# Fitting a Minibinder to a Bacilli Thioesterase

The binder covers a patch of a Bacilli thioesterase where strands, loops and a short stretch of helix meet. This surface mixes aromatic rings and smaller nonpolar groups with charged side chains, most of them acidic. Every structure and binding outcome described here is computed, not measured.

Target sequence: MEANEIEVYVRFSETDAAGHVNNTSYFLYLEEARTRFFNRNLRLDFNGTEGLSLNNFILASTKCDYISQAYAGEILKVNTTVSHIGNKSFTFNHVITHADTNKVVVRATATMVSFNYSRQQSQPIPEEIRIYLQRNLVIEGK

Starting binder sequence: GMNAEEMYRLYLKIIRRPDDPAYRERFFAFLEARGVGPDDRVSMSTAEDLFAAFAKEEHARRRAQ

Predicted structure:
Amino acid sequence: MEANEIEVYVRFSETDAAGHVNNTSYFLYLEEARTRFFNRNLRLDFNGTEGLSLNNFILASTKCDYISQAYAGEILKVNTTVSHIGNKSFTFNHVITHADTNKVVVRATATMVSFNYSRQQSQPIPEEIRIYLQRNLVIEGK
Amino acid sequence: GMNAEEMYRLYLKIIRRPDDPAYRERFFAFLEARGVGPDDRVSMSTAEDLFAAFAKEEHARRRAQ
């Protein structure tokens, strides 16, 4: 299992009357994947100086393209990579596939903004975090 | 709430799988290992947590073969 991949079991409560995953439920799987990414790769702490700013990223925008269906009881994989790093923001790329077949279910992106709650404003991505993001950066050629 | 038999029957319907004695035995053993006996009743939310955990274990077992 790659460090940037999680498995998700599709719950019955996450499906609609037609039996497939509600489009909005995919945002929950993506949120879980981003949380796992932060916990494993960014290793933030709460030391009381510039360190507090390291724990503060907010989701600014997200987009999902729905490619195929998934159903209750299935296991999905969510792969998460960094596709772009800006000064104050970075972008996740997500791909959701069926765990057994690797058939693509969703392609998505999410823009995260570095935010300093002590100053109530966005801030440049701290250097130590930038290093971790760069290790996960995937640049695809045209 | 749901007991173990009700959970197993619901789970089979969700994953669209026929009953199988070996599979049933693994499911009930899974519950016992987590402290859920045959007559204990759990909420639907807890049942779905157990289904998720069991499904992931079964998926991992298939990959190990």

The 65-residue binder engages mainly through helices 1 and 3. Its Tyr11, Phe51, Ala52 and Ala55 gather around target Tyr9, while its Arg16 forms a salt bridge with target Glu74 and a hydrogen bond to the backbone of target Ala72.

All substitutions are in the binder. Each variant is built from and compared with the working design, initially the starting sequence, and is carried forward only if the prediction improves.

## 1. Positions 51, 56 and 59

Q: What follows from changing phenylalanine 51 to valine, lysine 56 to asparagine and histidine 59 to phenylalanine?

A: Computed binding goes down sharply, and the binder cannot be placed reliably. Previously, Phe51 rests against target Tyr9, Lys56 hydrogen-bonds to the backbone of target Glu7, and His59 to target Asp100. Valine offers less surface and phenylalanine cannot replace histidine's hydrogen bond, so several losses may contribute.

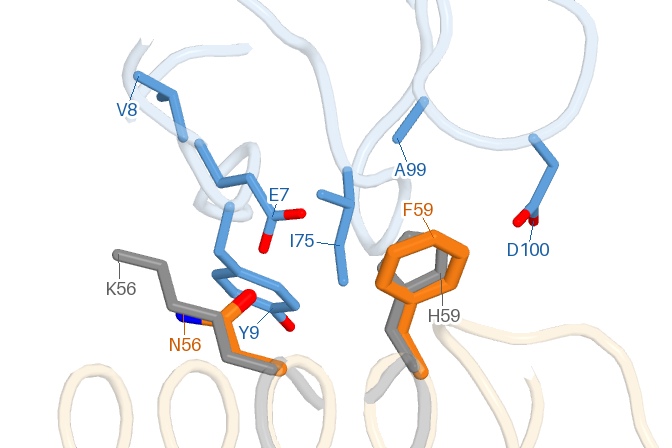
Histidine 59 to phenylalanine and lysine 56 to asparagine, overlaid on the earlier pose near target Glu7 and Asp100, with old side chains gray, new ones orange and target residues blue. Only one of the repeated predictions is pictured each time, with dashes for its possible hydrogen bonds; the text follows the consensus of the predictions, so the two can differ.

## 2. Position 59

Q: How does histidine 59 to arginine fare alone?

A: It is expected to help, and joins the working design. Like histidine, arginine lies against target Ile75 and Ala99. It also turns the hydrogen bond with target Asp100 into a salt bridge, adds another to target Glu7, and hydrogen-bonds to the target's Ala99 backbone. A long, positively charged side chain appears to suit this nonpolar spot bordered by acids.

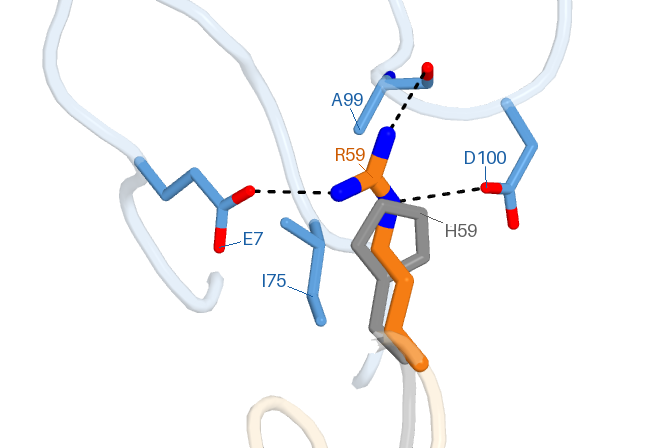
Histidine 59 to arginine, beside target Glu7, Ile75, Ala99 and Asp100.

## 3. Position 45

Q: What does serine 45 to valine do?

A: Computed binding holds about steady, so serine stays. Either side chain only grazes target Arg11, probably too lightly for its chemistry to matter.

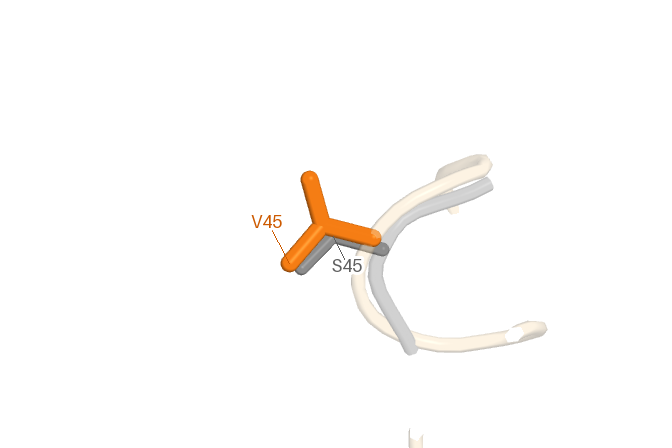
Serine 45 to valine, with no target residue near enough to show.

## 4. Positions 10, 45 and 56

Q: What happens with leucine 10 to phenylalanine, serine 45 to alanine and lysine 56 to leucine?

A: Computed binding goes up greatly, and all three enter the working design. Phe10 reaches target Phe12, where leucine had no lasting contact. Leu56 trades lysine's contacts with target Glu7 for nonpolar contact with target Ile75, while Ala45 sits clear of the target. Nearby, binder Tyr11, Glu48 and Arg59 gain packing against target Tyr9, Ser13 and Glu7, respectively. Burying more nonpolar surface is a plausible cause, though no substitution is isolated.

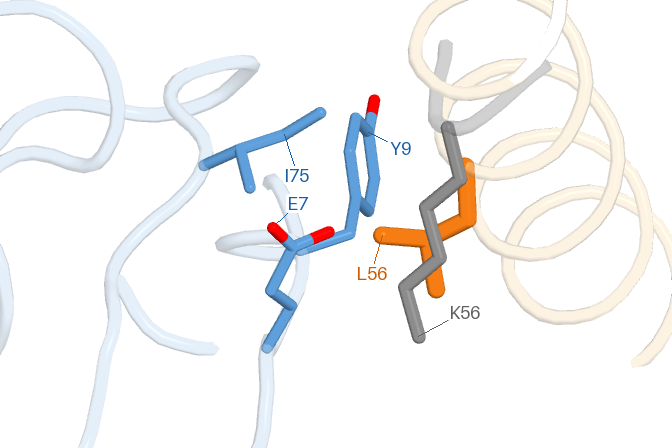
Lysine 56 to leucine, near target Glu7, Tyr9 and Ile75.

## 5. Positions 14 and 44

Q: What is the effect of isoleucine 14 to valine with methionine 44 to phenylalanine?

A: The pair is expected to help and is carried forward. Val14 keeps isoleucine's contact with target Ala72, and Phe44 settles against target Phe12, which methionine only brushed. Ring-to-ring packing may explain the gain, but valine could contribute too.

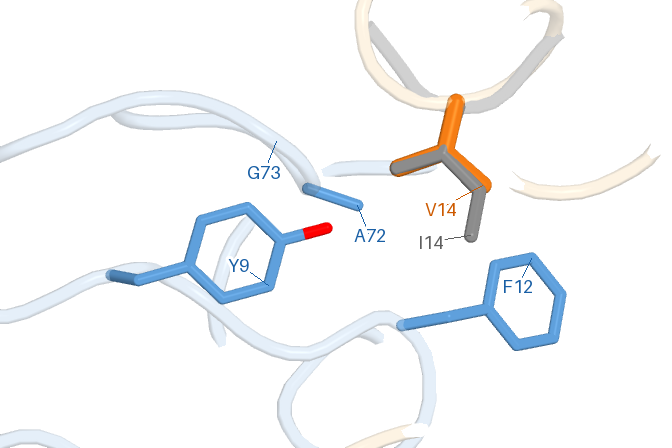
Isoleucine 14 to valine, near target Phe12, Ala72 and Gly73.

## 6. Positions 30 and 59

Q: How does the design respond to phenylalanine 30 to valine and arginine 59 to histidine?

A: Computed binding goes down steeply. His59 still meets target Ile75 and Ala99, but hydrogen bonds replace the salt bridges to target Glu7 and Asp100. Binder Arg16 also loses target Ala72 and Glu74. Position 30, in helix 2, is off the interface with either residue, so any effect there probably comes through the binder's fold.

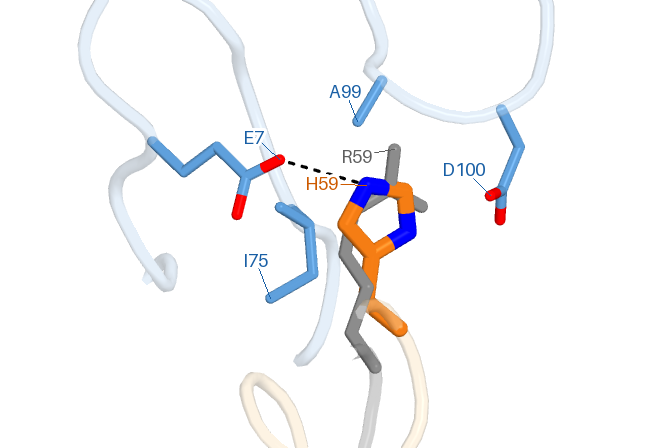
Arginine 59 to histidine, beside target Glu7, Ile75, Ala99 and Asp100.

## 7. Positions 11 and 62

Q: What comes of tyrosine 11 to lysine and arginine 62 to asparagine?

A: They are expected to hurt badly. Lys11 gives up tyrosine's contact with target Tyr9, and Asn62 loses a glancing touch on target Asp100. Binder Val14 shifts from target Ala72 to Phe12, and binder Arg16 releases its partners, suggesting that the tyrosine helps seat helix 1.

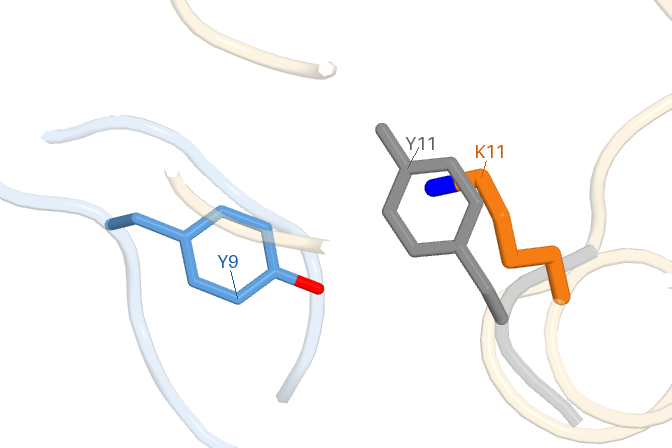
Tyrosine 11 to lysine, beside target Tyr9.

## 8. Positions 10, 49 and 59

Q: What results from phenylalanine 10 to isoleucine, aspartate 49 to glutamate and arginine 59 to asparagine?

A: Computed binding drops a long way, leaving no trustworthy bound arrangement. The variant removes the ring that met target Phe12, lengthens the acid that paired with target Arg11, and takes away the charge facing target Glu7 and Asp100. Any of these could matter.

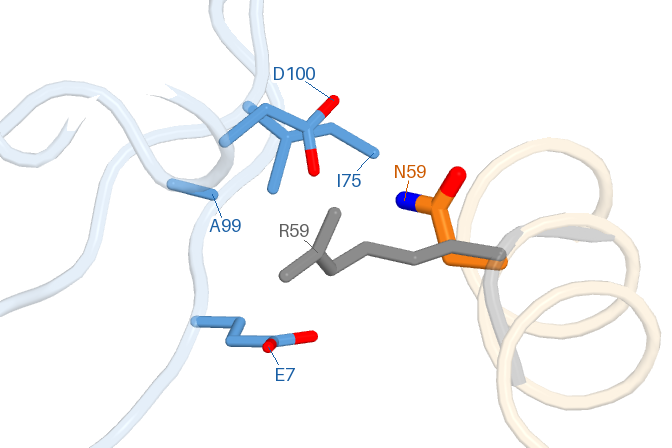
Arginine 59 to asparagine, overlaid on the earlier pose near target Glu7 and Asp100.

## 9. Positions 11, 14 and 52

Q: How do tyrosine 11 to tryptophan, valine 14 to glutamate and alanine 52 to leucine fare?

A: This set is expected to hurt severely, and the binder's placement becomes uncertain. Tyr11 and Ala52 had fitted against target Tyr9, and Val14 against target Ala72. Larger side chains may crowd the target's tyrosine, while glutamate brings charge to a nonpolar contact.

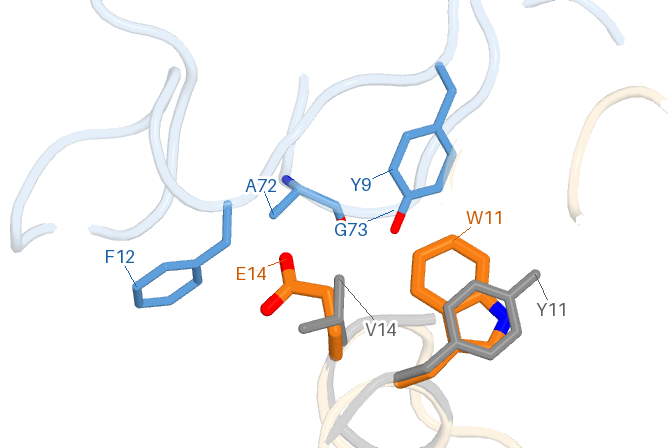
Valine 14 to glutamate and tyrosine 11 to tryptophan, overlaid on the earlier pose near target Tyr9 and Ala72.

## 10. Positions 44, 51 and 59

Q: What about phenylalanine 44 to lysine, phenylalanine 51 to isoleucine and arginine 59 to tyrosine?

A: Computed binding goes far down. Ile51 still touches target Tyr9, but Lys44 and binder Glu48 lose their packing against target Phe12. Tyr59 retains arginine's neighbors without its salt bridges, and binder Arg16 disengages. Covering the same spot seems a poor substitute for matching its charge, although the substitutions cannot be separated.

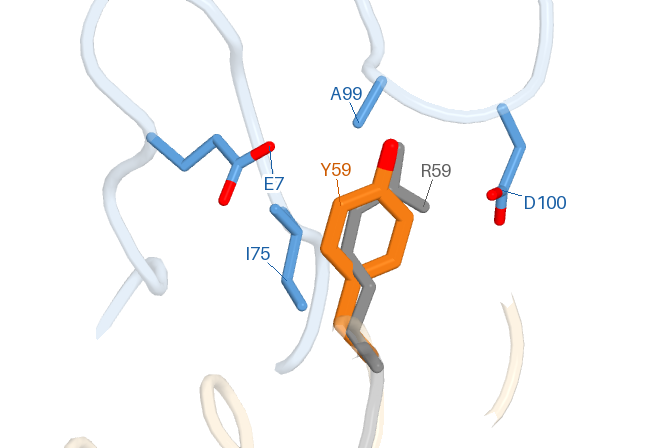
Arginine 59 to tyrosine, beside target Glu7, Ile75, Ala99 and Asp100.

## 11. Positions 10, 44 and 56

Q: What happens with phenylalanine 10 to methionine, phenylalanine 44 to methionine and leucine 56 to lysine?

A: A large fall in computed binding follows. Neither methionine holds on to target Phe12. Lys56 regains its hydrogen bond to the target's Glu7 backbone but leaves target Ile75, and binder Tyr11 loses target Tyr9. The restored bond apparently cannot repay the lost nonpolar contact.

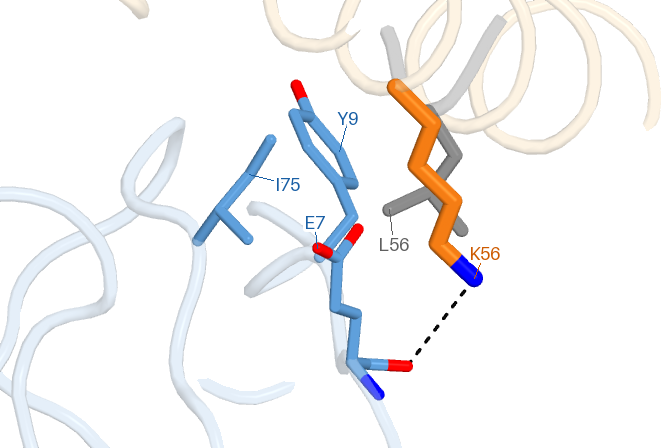
Leucine 56 to lysine, near target Glu7, Tyr9 and Ile75.

## 12. Positions 14, 30 and 44

Q: What do valine 14 to isoleucine, phenylalanine 30 to asparagine and phenylalanine 44 to methionine do?

A: Together they are expected to hurt greatly. Ile14 touches target Phe12 as well as Ala72, but Met44 loses contact with that ring. Beyond undoing variant 5, this makes position 30 polar. It remains off the interface, but might unsettle the binder's fold.

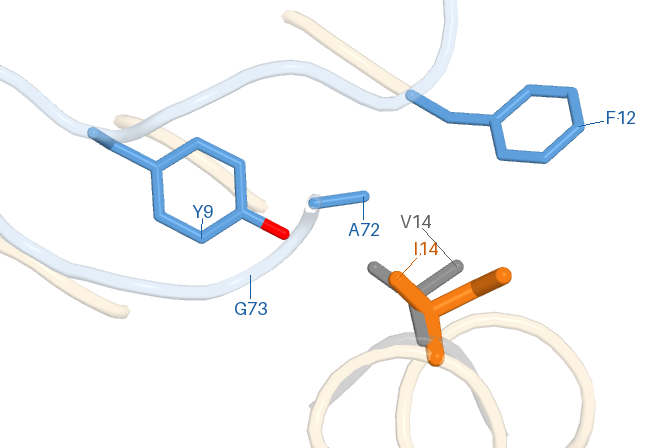
Valine 14 to isoleucine, near target Phe12, Ala72 and Gly73.

## 13. Positions 44 and 48

Q: How does phenylalanine 44 to tyrosine fare with glutamate 48 to leucine?

A: Computed binding plunges, and no dependable complex emerges. Glu48 had hydrogen-bonded to target Ser13 and to the backbone of target Phe12 and Ser13, which leucine's side chain cannot do. That loss is a likely cause, though Tyr44 also adds a hydroxyl to a ring that met target Phe12.

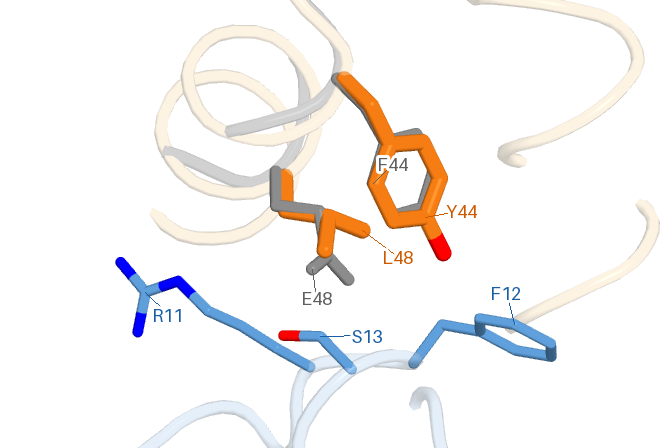
Glutamate 48 to leucine and phenylalanine 44 to tyrosine, overlaid on the earlier pose near target Arg11, Phe12 and Ser13.

## 14. Positions 10 and 14

Q: What is the effect of phenylalanine 10 to leucine and valine 14 to alanine?

A: Computed binding goes down. Leu10 maintains contact with target Phe12, and Ala14 now touches that ring instead of target Ala72. The smaller side chains probably fill this region less completely.

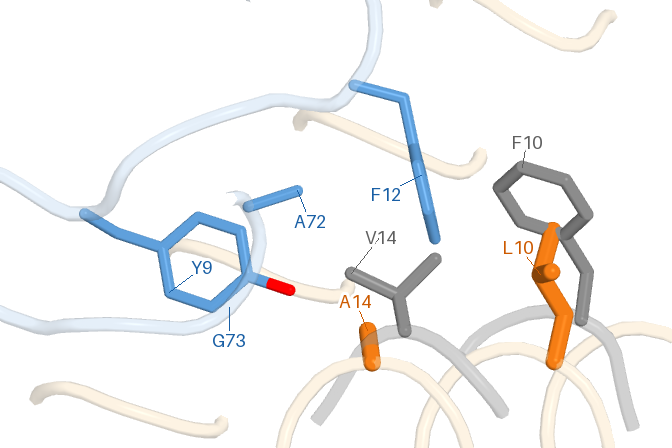
Valine 14 to alanine and phenylalanine 10 to leucine, near target Phe12 and Ala72.

## 15. Positions 10, 55 and 59

Q: What follows from phenylalanine 10 to leucine, alanine 55 to glycine and arginine 59 to phenylalanine?

A: The combination is expected to hurt a great deal. Here Leu10 loses target Phe12, Gly55 only skims target Tyr9 and Ile75, and Phe59 preserves packing but forfeits the salt bridges. Besides removing the methyl group that met target Tyr9, glycine may loosen helix 3.

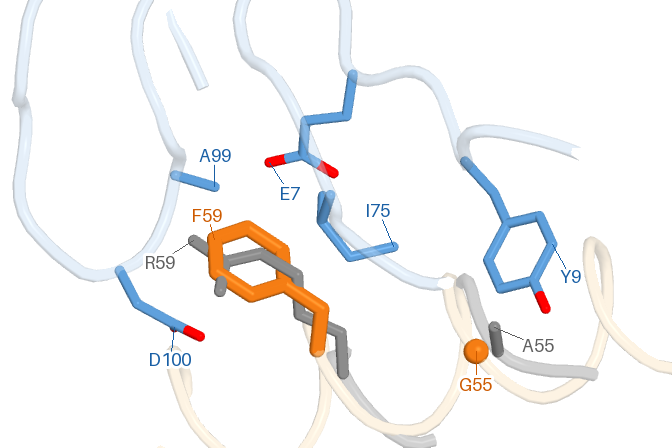
Arginine 59 to phenylalanine and alanine 55 to glycine, near target Glu7, Tyr9, Ile75 and Asp100.

## 16. Positions 15, 48 and 52

Q: What comes of isoleucine 15 to glutamine, glutamate 48 to aspartate and alanine 52 to valine?

A: Computed binding falls heavily, with the binder's position unresolved. Ile15 had covered target Gly73, and Ala52 had met target Tyr9, so polarity and bulk, respectively, may fit poorly. Aspartate keeps glutamate's charge but may be too short for the hydrogen bonds to target Phe12 and Ser13.

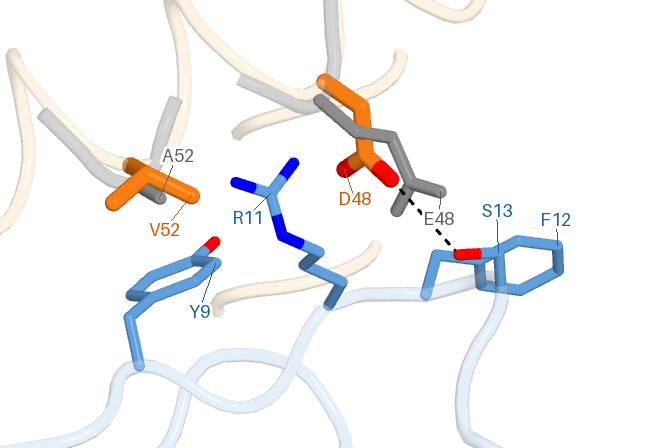
Glutamate 48 to aspartate and alanine 52 to valine, near target Tyr9, Phe12 and Ser13.

## 17. Positions 14 and 56

Q: How does the design respond to valine 14 to lysine and leucine 56 to arginine?

A: The pair is expected to hurt severely, and the new contacts cannot be assigned reliably. Val14 had rested against target Ala72, and Leu56 against target Glu7 and Ile75. Despite the target's acids, long charged side chains may be costly to bury at these spots.

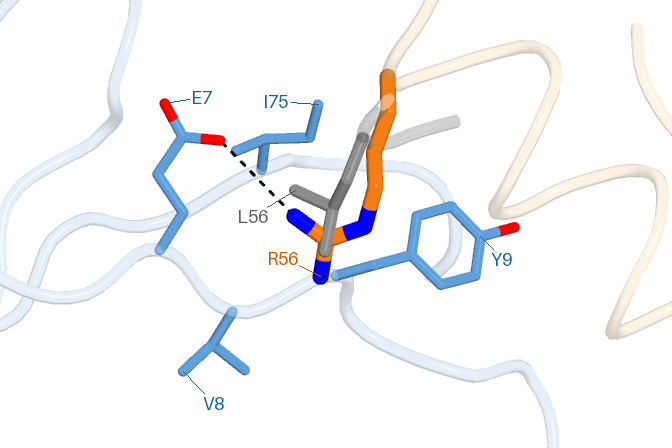
Leucine 56 to arginine, near target Glu7, Tyr9 and Ile75.

## What this target wants from a binder

The best design overall is variant 5, with a confidently modelled interface and computed binding far above the start. It carries leucine 10 to phenylalanine, isoleucine 14 to valine, methionine 44 to phenylalanine, serine 45 to alanine, lysine 56 to leucine and histidine 59 to arginine.

Final binder sequence: GMNAEEMYRFYLKVIRRPDDPAYRERFFAFLEARGVGPDDRVSFATAEDLFAAFALEERARRRAQ

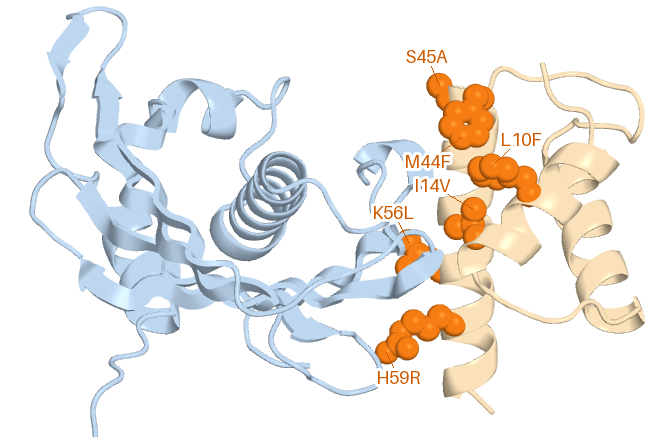
The final complex, with the target pale blue, the binder pale orange and side chains that differ from the start as orange spheres.

The predictions favor nonpolar cover for the target's rings: phenylalanines at binder positions 10 and 44 against target Phe12, and aromatic residues at 11 and 51 with small alanines at 52 and 55 around target Tyr9. Aliphatic binder residues Val14, Ile15 and Leu56 extend that cover to target Ala72, Gly73 and Ile75.

They also favor polar partners with suitable charge and reach. Binder Arg59, bridging target Glu7 and Asp100, has the clearest support because its gain appears alone. The favored design also keeps Glu48 for hydrogen bonds to target Phe12 and Ser13, Asp49 for target Arg11, and Arg16 for target Glu74.

The predictions disfavor variants that remove the charge at binder position 59, shorten or neutralize Glu48, enlarge Ala52, put charge at 11, 14, 44 or 56, or replace Phe30 away from the interface. These cautions come mostly from combined substitutions, so each is less certain on its own.